The starting design here is a 121-residue nanobody (VHH) posed against uroporphyrinogen-III synthase from Bdelloidea, an enzyme of the heme biosynthesis pathway. Residue numbers simply count along each chain as shown, so they won't match the usual antibody schemes.

Target, uroporphyrinogen-III synthase: MPVKTIVLFRSKSDDAVNEDIYEKLLTEHGCAVKTLSPIQFHFINQDLLSTKLQSGDYHSLIFTSKRAVEAVQQVLTDHNRKRFQRIYVEGPATASLVKDLFGSTVEILGAESGGGESLAEFIIKDVQNREETAKLLFPCAQARLDVLPKRLSNTPGIHFEEITVYETIPSDSLDKELQEYLTNHGRPDVFGFFSPSGFESVYKSCQRIGFDLCDNKSVLISLGKTTSAAIRHSLGSKSFNERSCSKPIPEEFLRVVETIE
Starting nanobody: QVQLVESGGGLVQAGDSLRLSCAASGLTSRRYVMGWFRQAPGREREFVASIAWRGETLYGTDSVKGRFAISRDNAKNTMYLQMNSLKPEDTAVYYCAANVRLSRGELEQYWGQGTQVTVSS

Modelled complex:
């Protein structure tokens, strides 16, 4: 059987280690795999963030993502670092990064809350148990967590302010990398898509370089229903061959690849 | 049960002052935070000011700081918002809210029905 050729459109920012688990599994099963990053993170509002951190108006921060912590890291000074006594975080990984950045003088709270709504309730209880009011700054993504802002913004005793500090944008190198792959290897048997925004970035890249994604010579594999919906929405009435994973794991992706003749 | 009743709203001209009151009844705890929120038509509700039981105050935006003053009379279970130098942008329904710890340790938030403040130019 000929070797299946696969292009995976997948961000490596969450898999900063040397091993992409999808690429590894597919390669071990005899596929020729190339992984291209369809998106990148872009820090924004850095001057405004620096100004707010220097103002002295906020003694507490909220983090729900490691990217927001990294955005703060770029503008945080030793002086500002010492002003924060309490920082509320969602999740252990974010908490660990905050500990590294702010040191032992900060109280890191809420890491085990299990979600944005639970974190909001934790914050409210903590502030009320201390019999305080609180000024909170929330550095966040362009697509913010709606539940947490709404809950905190309607709580007496809490002044909640958010600042968008990063966005996900199409990869600056995607057009070039995709064109180079197609020139060197031709159309692959499979394109793998792992998020709605990843697919949208690739679709626009294909339009710019004049590549027809919908010629039925390649199978489009989506990781789940949300990505499948984005593919179908963007492609509309065009003829295309799409298959969707039932679980977001490498073994299921491989199983779907193996169904392709 | 717990009721919050706002009063003191009305129609005024720019530059005028108003004092809003919020009377609380039915509270089972003395350790509660009260606050004022406002909502203009077609806009999301926004925080104006709050006051903790011990008197610590917090103000929402710089535009209200220095013009508005929140206070409370714990003997009357009443909170006040003194609004000076009113601007047309202050036109909104003003809501009283309280965050109250129940006997079982749960937090419950109560809202008044709101009072209209209209500031004409």
């Amino acid at each position: 059987m000929p070797v299946k050729t696969i292009v995976l459109f997948r961000s490596k920012s969450d898999d900063a280690v040397n091993e992409d688990i999808y690429e590894k599994l597919l390669t071990e099963h005899g596929c020729a795999v190339k992984t291209l990053s369809p998106i990148q993170f872009h820090f924004i509002n850095q001057d405004l963030l620096s100004t707010k951190l220097q103002s002295g108006d906020y003694h507490s921060l909220i983090f729900t993502s490691k990217r927001a912590v990294e955005a703060v890291q770029q503008v945080l000074t030793d002086h500002n670092r010492k002003r924060f006594q309490r920082i509320y975080v969602e999740g252990p990984a974010t908490a660990s990064l905050v500990k590294d950045l702010f040191g032992s003088t900060v109280e890191i709270l809420g890491a085990e809350s299990g979600g944005g709504e639970s974190l909001a309730e934790f914050i409210i209880k903590d502030v009320q148990n201390r019999e305080e009011t609180a000024k909170l700054l929330f550095p966040c993504a362009q697509a913010r967590l709606d539940v947490l802002p709404k809950r905190l913004s309607n709580t007496p005793g809490i002044h909640f302010e958010e600042i968008t500090v990063y966005e996900t944008i199409p990869s600056d190198s995607l057009d070039k990398e995709l064109q180079e792959y197609l020139t060197n290897h031709g159309r692959p048997d499979v394109f793998g898509f792992f998020s709605p925004s990843g697919f949208e970035s690739v679709y626009k890249s294909c339009q710019r370089i004049g590549f027809d994604l919908c010629d039925n010579k390649s199978v489009l594999i989506s990781l789940g229903k949300t990505t499948s919906a984005a593919i179908r929405h963007s492609l509309g009435s065009k003829s295309f061959n799409e298959r969707s994973c039932s679980k977001p794991i490498p073994e299921e992706f491989l199983r779907v690849v193996e169904t392709i003749e | 049960q717990v009721q919050l009743v706002e009063s003191g709203g009305g129609l005024v001209q720019a530059g005028d002052s108003l004092r809003l009151s919020c009377a609380a009844s039915g509270l089972t705890s003395r350790r509660y935070v009260m606050g004022w929120f406002r909502q203009a038509p077609g806009r999301e509700r926004e925080f104006v000011a709050s006051i903790a039981w011990r008197g610590e105050t917090l103000y929402g935006t710089d535009s209200v700081k220095g013009r508005f003053a929140i206070s409370r009379d714990n003997a009357k279970n009443t909170m006040y918002l003194q609004m000076n130098s009113l601007k047309p942008e202050d036109t909104a329904v003003y809501y009283c809210a309280a965050n109250v710890r129940l006997s079982r340790g749960e937090l419950e938030q109560y809202w008044g029905q709101g009072t209209q403040v209209t500031v004409s130019s």

The nanobody sits on a patch made of two helical stretches of the target (E121 to N129 and R151 to N154), the loops after them (E131 to T133 and T155 to I158) and the strand residue H159. CDR1 and CDR2 face the acidic loop: the binder's R31 and R54 both form salt bridges with target E131, E56 hydrogen-bonds to T133, and L58 packs against T133, K135, I158 and H159. CDR3 covers the helices and the proline loop, with L107 on I124, K125 and Q128, R101 hydrogen-bonded to N129, and Q109 hydrogen-bonded to the backbone of N154 while packing on P156. Framework residues F37, F47 and W111 add contacts around N154 to P156 and H159.

Both the poses and the outcomes below are computed, not measured: each edit's effect was read from how favorably a structure prediction model judged the interface. Whether any of these designs really binds is unknown.

The first variant was N99→Y/L107→W, two CDR3 edits. It is a poorer predicted binder than the starting design, which stayed the working design. N99 had packed on target P156, and L107 on I124, K125 and Q128. The model could not place the variant with confidence, so there are no new contacts to read. Both new side chains are much bulkier, and crowding is a plausible reason, though the two edits can't be separated.

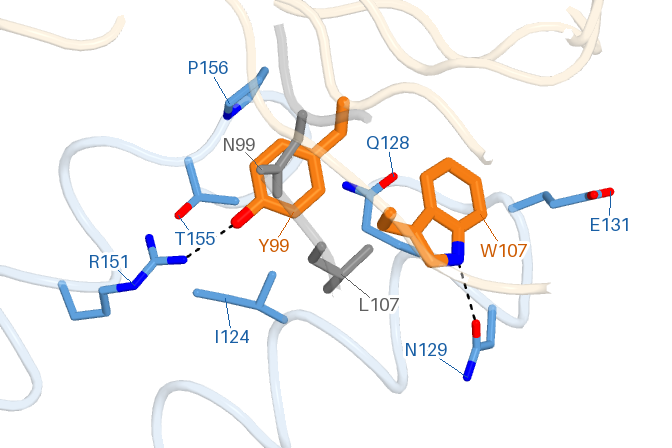
Close-up of N99→Y/L107→W, with the old side chains in gray, the new ones in orange and target residues I124, Q128, N129, E131, R151, T155 and P156 in blue. These views use one predicted model apiece and draw its polar contacts as dashes; some don't hold up in repeat predictions, and the text doesn't count them.

Next came Q109→N, a single edit in CDR3. This variant is expected to be a stronger binder, and it became the working design. Q109 had hydrogen-bonded to the backbone of target N154 and packed on P156. N109 kept the hydrogen bond but gave up the proline contact, and L58 elsewhere lost its packing on K135. Asparagine carries the same amide on a shorter side chain, so it may simply fit this spot more neatly.

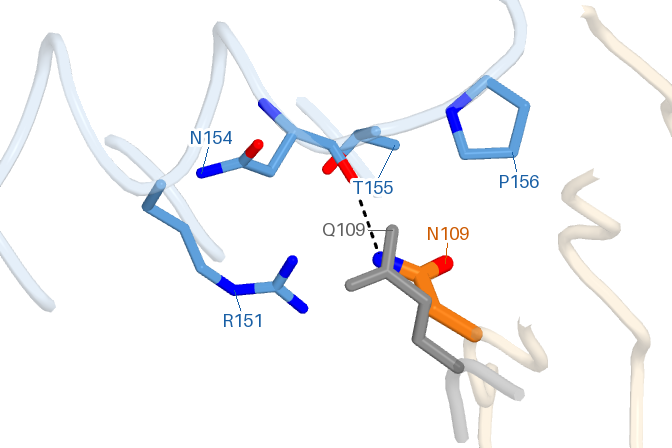
Close-up of Q109→N, with target residues R151, N154, T155 and P156.

W53→R was tried on that background, in CDR2. It ranks level with the working design, so it was not carried forward. W53 had only grazed target E131, whereas R53 formed a salt bridge with it. At the same time, R31 lost its own salt bridge to E131. The likely reading is that one arginine took over from another, leaving the total charge pairing much as before.

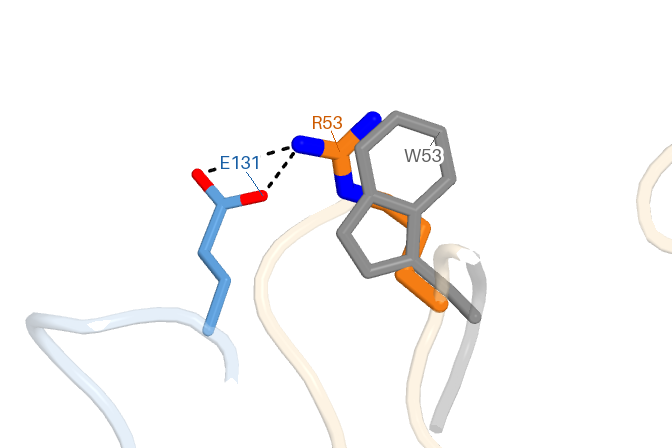
Close-up of W53→R, with target residue E131.

Y59→S/N109→V paired a CDR2 edit with one in CDR3. It ranks far lower, and the working design stood. Y59 had made only marginal contact with target H159, while N109 held the hydrogen bond to the backbone of N154. No reliable pose came back for the variant. Valine's side chain cannot hydrogen-bond, which may have contributed, but the loss of the tyrosine is not ruled out.

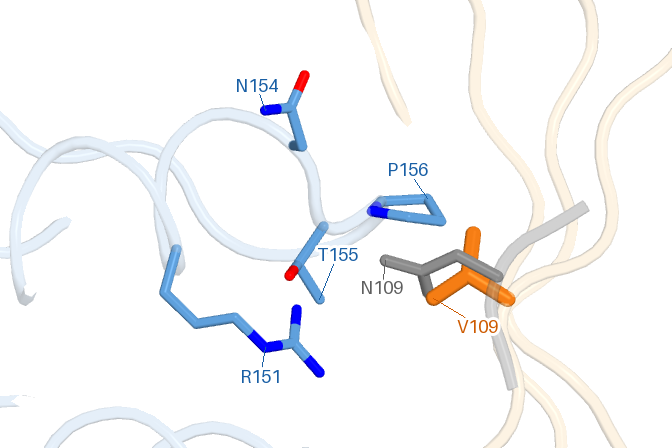
Close-up of N109→V, with target residues R151, N154, T155 and P156.

The following variant combined four edits: R31→M/A52→V/L107→G/N109→F. It is predicted to weaken binding, and was dropped. This time there was a pose to compare. V52 packed on target E132, and F109 packed on I124, T155 and P156. R30 picked up a salt bridge with E131, and Y32 packed on Q128 and E131. Against that, M31 had no steady contact in place of R31's salt bridge, G107 lost nearly all of the leucine's packing, and the hydrogen bonds to N154, N129 and the backbone of T133 disappeared, as did N99's packing on P156. The added greasy contact apparently did not make up for the lost polar ones, though four edits at once leave the blame shared.

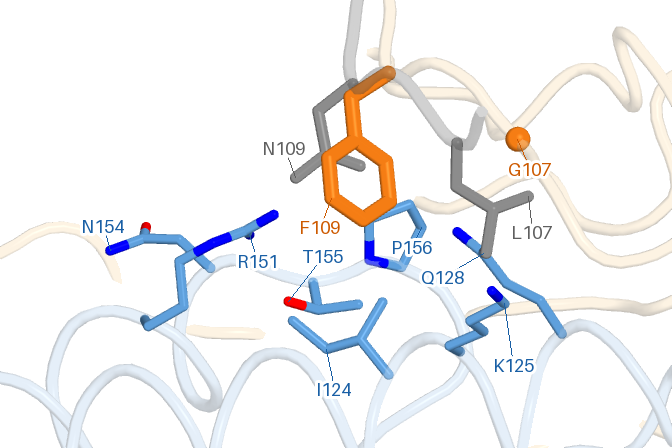
Close-up of N109→F and L107→G, with target residues I124, K125, Q128, R151, N154, T155 and P156.

R101→N/N109→Y changed two CDR3 positions that both hydrogen-bonded to the target, R101 to N129 and N109 to the backbone of N154. The variant is a far poorer predicted binder and went no further. The model gave no trustworthy placement, so neither new side chain can be assigned a contact. Tyrosine is much larger than asparagine and may not fit at 109, but the shorter, uncharged residue at 101 could matter as well.

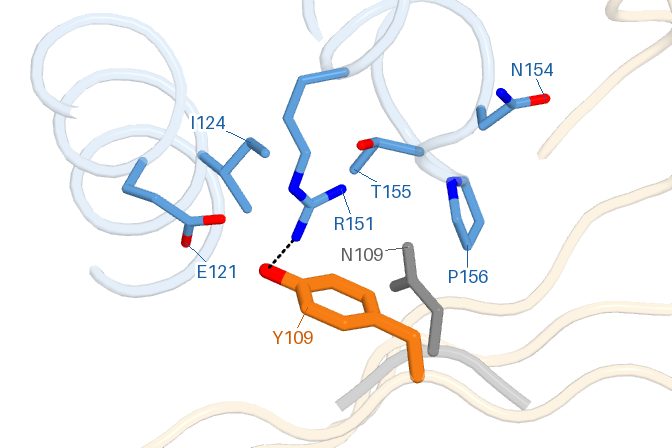
Close-up of N109→Y, with target residues E121, I124, R151, N154, T155 and P156.

R104→G was a lone edit in CDR3. It is predicted to be harmful, and the working design was kept. Neither R104 nor G104 had a steady contact with the target, and the one recorded change, L58 now packing on A134, was a gain. The contacts don't explain this result.

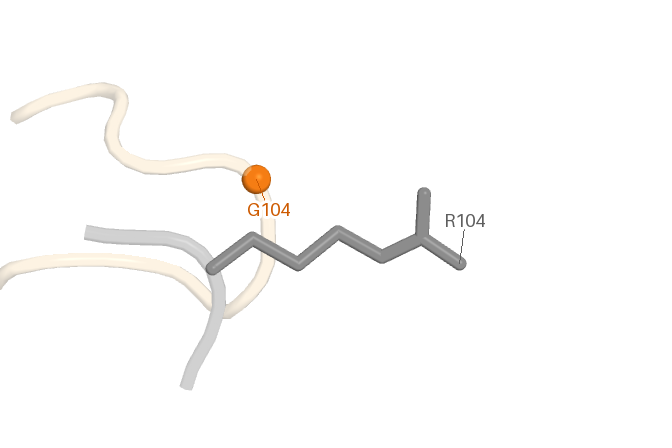
Close-up of R104→G, with no target residue near enough to be drawn.

S50→D/T57→S/L58→K/L107→Y spread four edits over CDR2 and CDR3. It is predicted to weaken binding severely, so the working design was unchanged. S50 had packed on target P156 and hydrogen-bonded to the backbone of G157. L58 had packed on T133, I158 and H159, L107 had lain on I124, K125 and Q128, and T57 had barely met T133. The variant had no dependable pose. Putting charge at 50 and 58, where an uncharged serine and a greasy leucine had been, is a plausible cause, but not an isolated one.

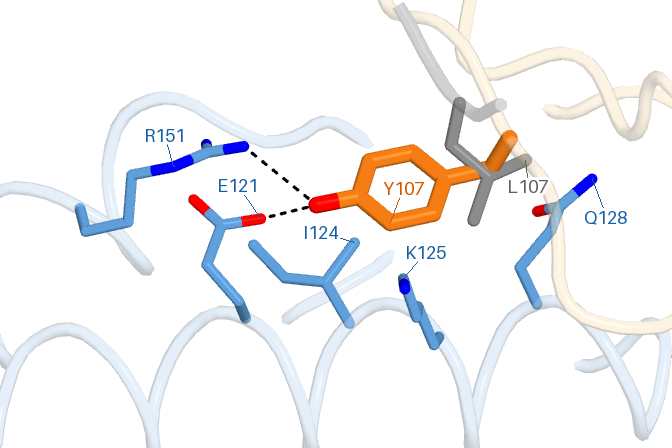
Close-up of L107→Y, with target residues E121, I124, K125, Q128 and R151.

R31→L/S50→H/A52→L/A98→D touched all three CDRs. This variant is expected to be a much weaker binder, and was set aside. The old residues gave a salt bridge to target E131 (R31), a hydrogen bond to the backbone of G157 plus packing on P156 (S50), and light touches on T133 (A52) and P156 (A98). None of the replacements could be placed reliably. Leucine at 31 cannot pair with the acid, which probably hurt, but three other edits came with it.

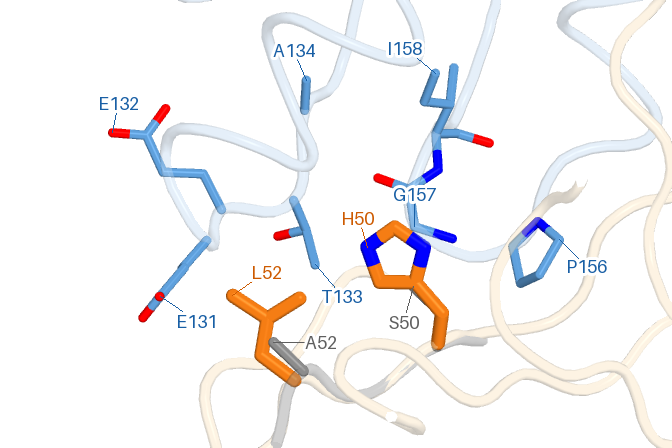
Close-up of S50→H and A52→L, with the variant laid onto the earlier design's pose and target residues E131, E132, T133, A134, P156, G157 and I158.

A52→L/L107→S swapped a small residue for a greasy one in CDR2 and did the reverse in CDR3. It is a better predicted binder and became the working design. L52 packed on target E132 and T133, where A52 had only brushed T133. S107 touched I124, Q128 and R151 lightly, in place of the leucine's firmer packing. R54 gained a hydrogen bond to the backbone of E131 and R101 one to the backbone of Q128, while E56 lost its bond to the backbone of T133. The larger side chain at 52 may have helped, although the pair was never split.

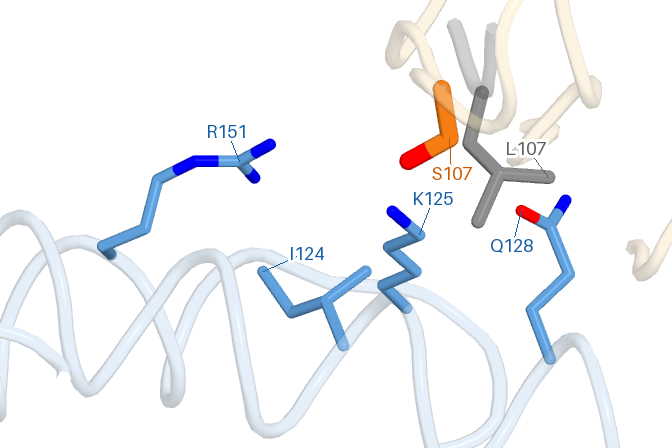
Close-up of L107→S, with target residues I124, K125, Q128 and R151.

Y59→L/A98→F followed, one edit in CDR2 and one in CDR3. It ranks far lower than the working design, which remained in place. Both original residues had touched the target only marginally, Y59 at H159 and A98 at P156. With no credible pose for the variant, the contacts say little. Phenylalanine is far larger than alanine and may have been too big, but that is a guess.

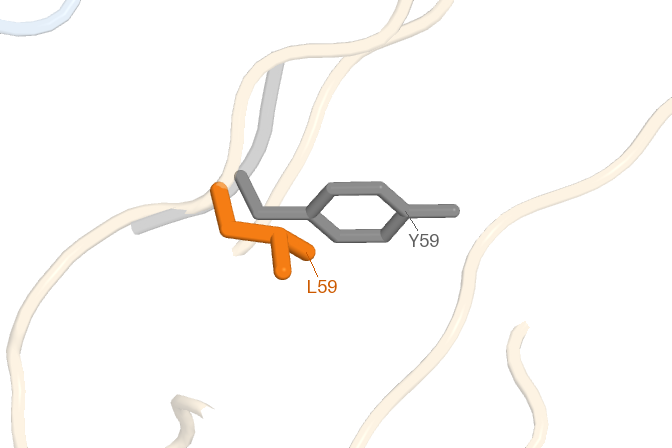
Close-up of Y59→L, with no target residue near enough to be drawn.

S50→L/A98→D came next. The prediction is of much weaker binding, and the edits were not kept. S50 had hydrogen-bonded to the backbone of target G157, and A98 had lightly touched P156. The variant could not be confidently docked. Leucine's side chain cannot make the serine's hydrogen bond, a likely part of the problem, with A98→D an equal suspect.

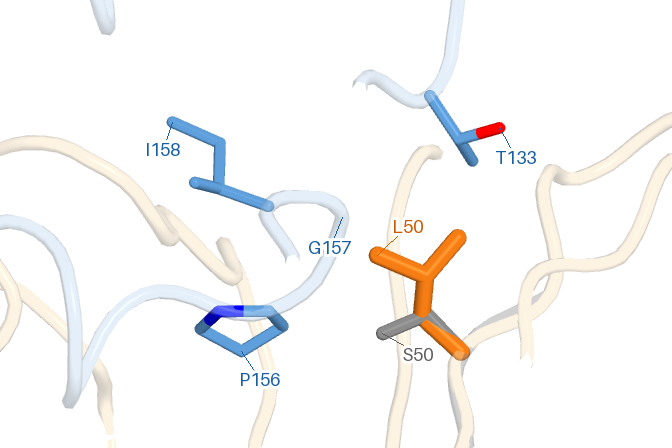
Close-up of S50→L, with the variant laid onto the earlier design's pose and target residues T133, P156, G157 and I158.

E106→S, alone in CDR3, is predicted to be harmless: it ranks about the same, and the working design stayed put. Neither E106 nor S106 steadily contacted the target. R101 lost its hydrogen bond to the backbone of Q128, apparently without much cost.

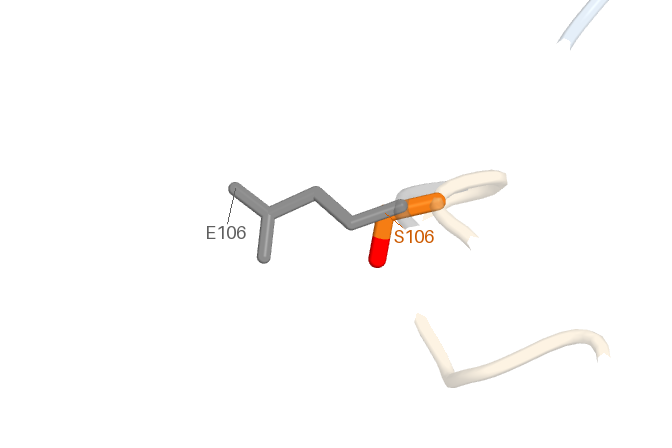
Close-up of E106→S, with no target residue near enough to be drawn.

R101→P, another single CDR3 edit, also came out level with the working design and was not adopted. R101 had hydrogen-bonded to target N129 and to the backbone of Q128, and packed on both residues. P101 kept only the packing on Q128. The arginine's hydrogen bonds therefore seem to add little on this background.

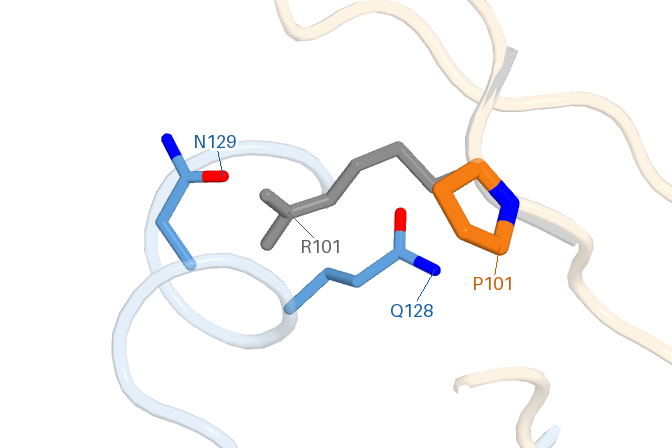
Close-up of R101→P, with target residues Q128 and N129.

S50→N/L58→T/R101→I/S107→R was a four-edit variant across CDR2 and CDR3. It is a far poorer predicted binder, so nothing carried over. It gave up S50's hydrogen bond to the backbone of target G157, L58's packing on T133, I158 and H159, R101's contacts with Q128 and N129, and S107's light touches on I124, Q128 and R151, with no reliable pose to show what replaced them. Arginine at 107 would bring positive charge near target R151, one possible cause among four edits.

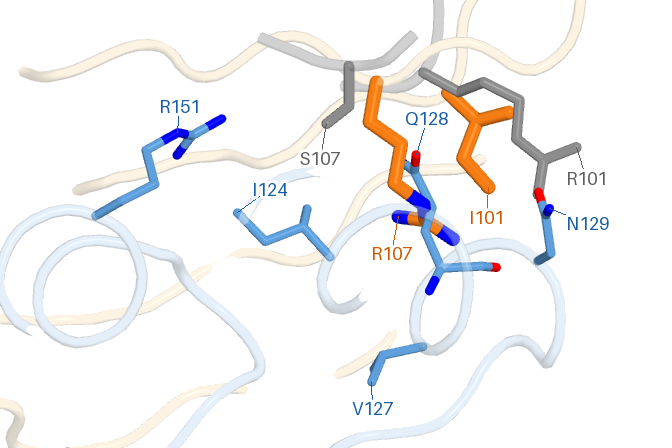
Close-up of S107→R and R101→I, with the variant laid onto the earlier design's pose and target residues I124, V127, Q128, N129 and R151.

G35→R/L58→I joined a CDR1 edit to a CDR2 one. It is expected to bind far more weakly, and the working design held. G35 had just touched target P156, and L58 had packed on T133, I158 and H159. Again the model offered no firm placement. Swapping glycine for a large, charged arginine is the more drastic change and the likelier culprit, but the leucine edit was not tested apart from it.

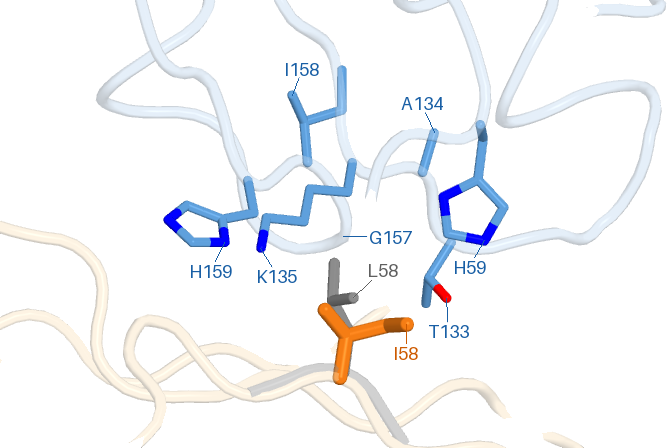
Close-up of L58→I, with the variant laid onto the earlier design's pose and target residues H59, T133, A134, K135, G157, I158 and H159.

W53→R/R54→S/E56→N/E106→S reworked CDR2 and included one CDR3 edit. This variant is predicted to strengthen binding, and it became the working design. R53 formed a salt bridge with target E131, where W53 had packed. S54 hydrogen-bonded to E131 through both its backbone and its side chain, and packed on it too. N56 barely touched T133, losing E56's hydrogen bond, and S106 lightly met E121. R31 lost its salt bridge, and L52 moved its packing from E132 and T133 to E131. V33 gained packing on Q128 and L58 on G157. Removing two acids from a binder that faces an acidic loop may have helped, but the four edits share the credit.

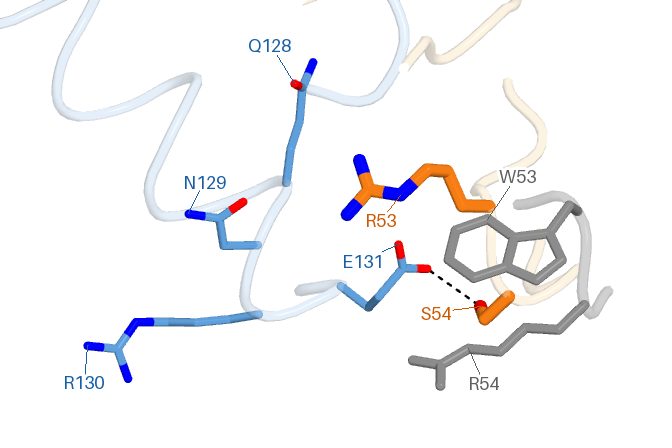
Close-up of R54→S and W53→R, with target residues Q128, N129, R130 and E131.

That working design is the overall best, and it ranks far higher than the starting nanobody. It carries Q109→N, A52→L, L107→S, W53→R, R54→S, E56→N and E106→S.

Best design: QVQLVESGGGLVQAGDSLRLSCAASGLTSRRYVMGWFRQAPGREREFVASILRSGNTLYGTDSVKGRFAISRDNAKNTMYLQMNSLKPEDTAVYYCAANVRLSRGSSENYWGQGTQVTVSS

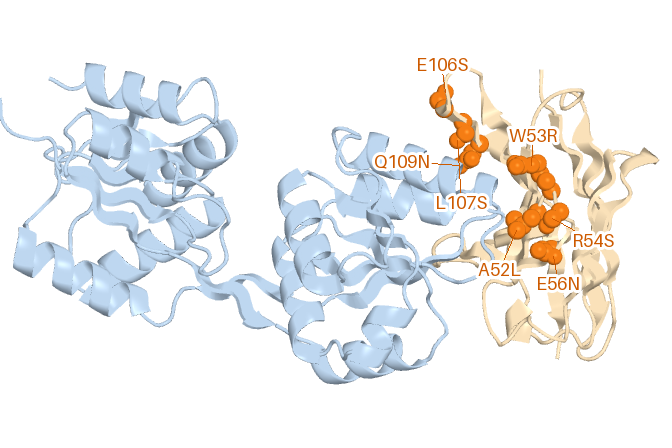
The whole final complex, with the target in pale blue, the binder in pale orange and the side chains that differ from the start as orange spheres.

So what does this target seem to want? The predictions favor one well-placed positive charge facing target E131. Arginine at 53 does that job in the best design, with S54 adding hydrogen bonds, and the salt bridge from R31 turned out not to be needed there. At 52, leucine sits well against the E131 to T133 loop, though it also appeared in a variant that failed.

In CDR3, small polar side chains look best near the helices. N109 hydrogen-bonds to R151, T155 and the backbone of N154 in the final pose, and valine, phenylalanine and tyrosine there all came with losses. S107 hydrogen-bonds to E121 and R151, while tryptophan, glycine, tyrosine and arginine at 107 appeared only in poorer variants. N99 is worth keeping for its contacts with Q128, T155 and P156. Position 101 is more forgiving, since proline alone cost nothing noticeable.

Keep S50, which hydrogen-bonds to the backbone of G157, and L58, which packs on T133 and G157. Every variant that changed either one fell far behind, always with other edits present. The same caution covers G35, Y59 and A98, where bulk or charge at 35 and 98 looks especially risky. Leave R104 alone too: its loss hurt by itself, for reasons the contacts don't show. F37 and W111, which pack around N154 to P156, were never varied, so their importance is untested.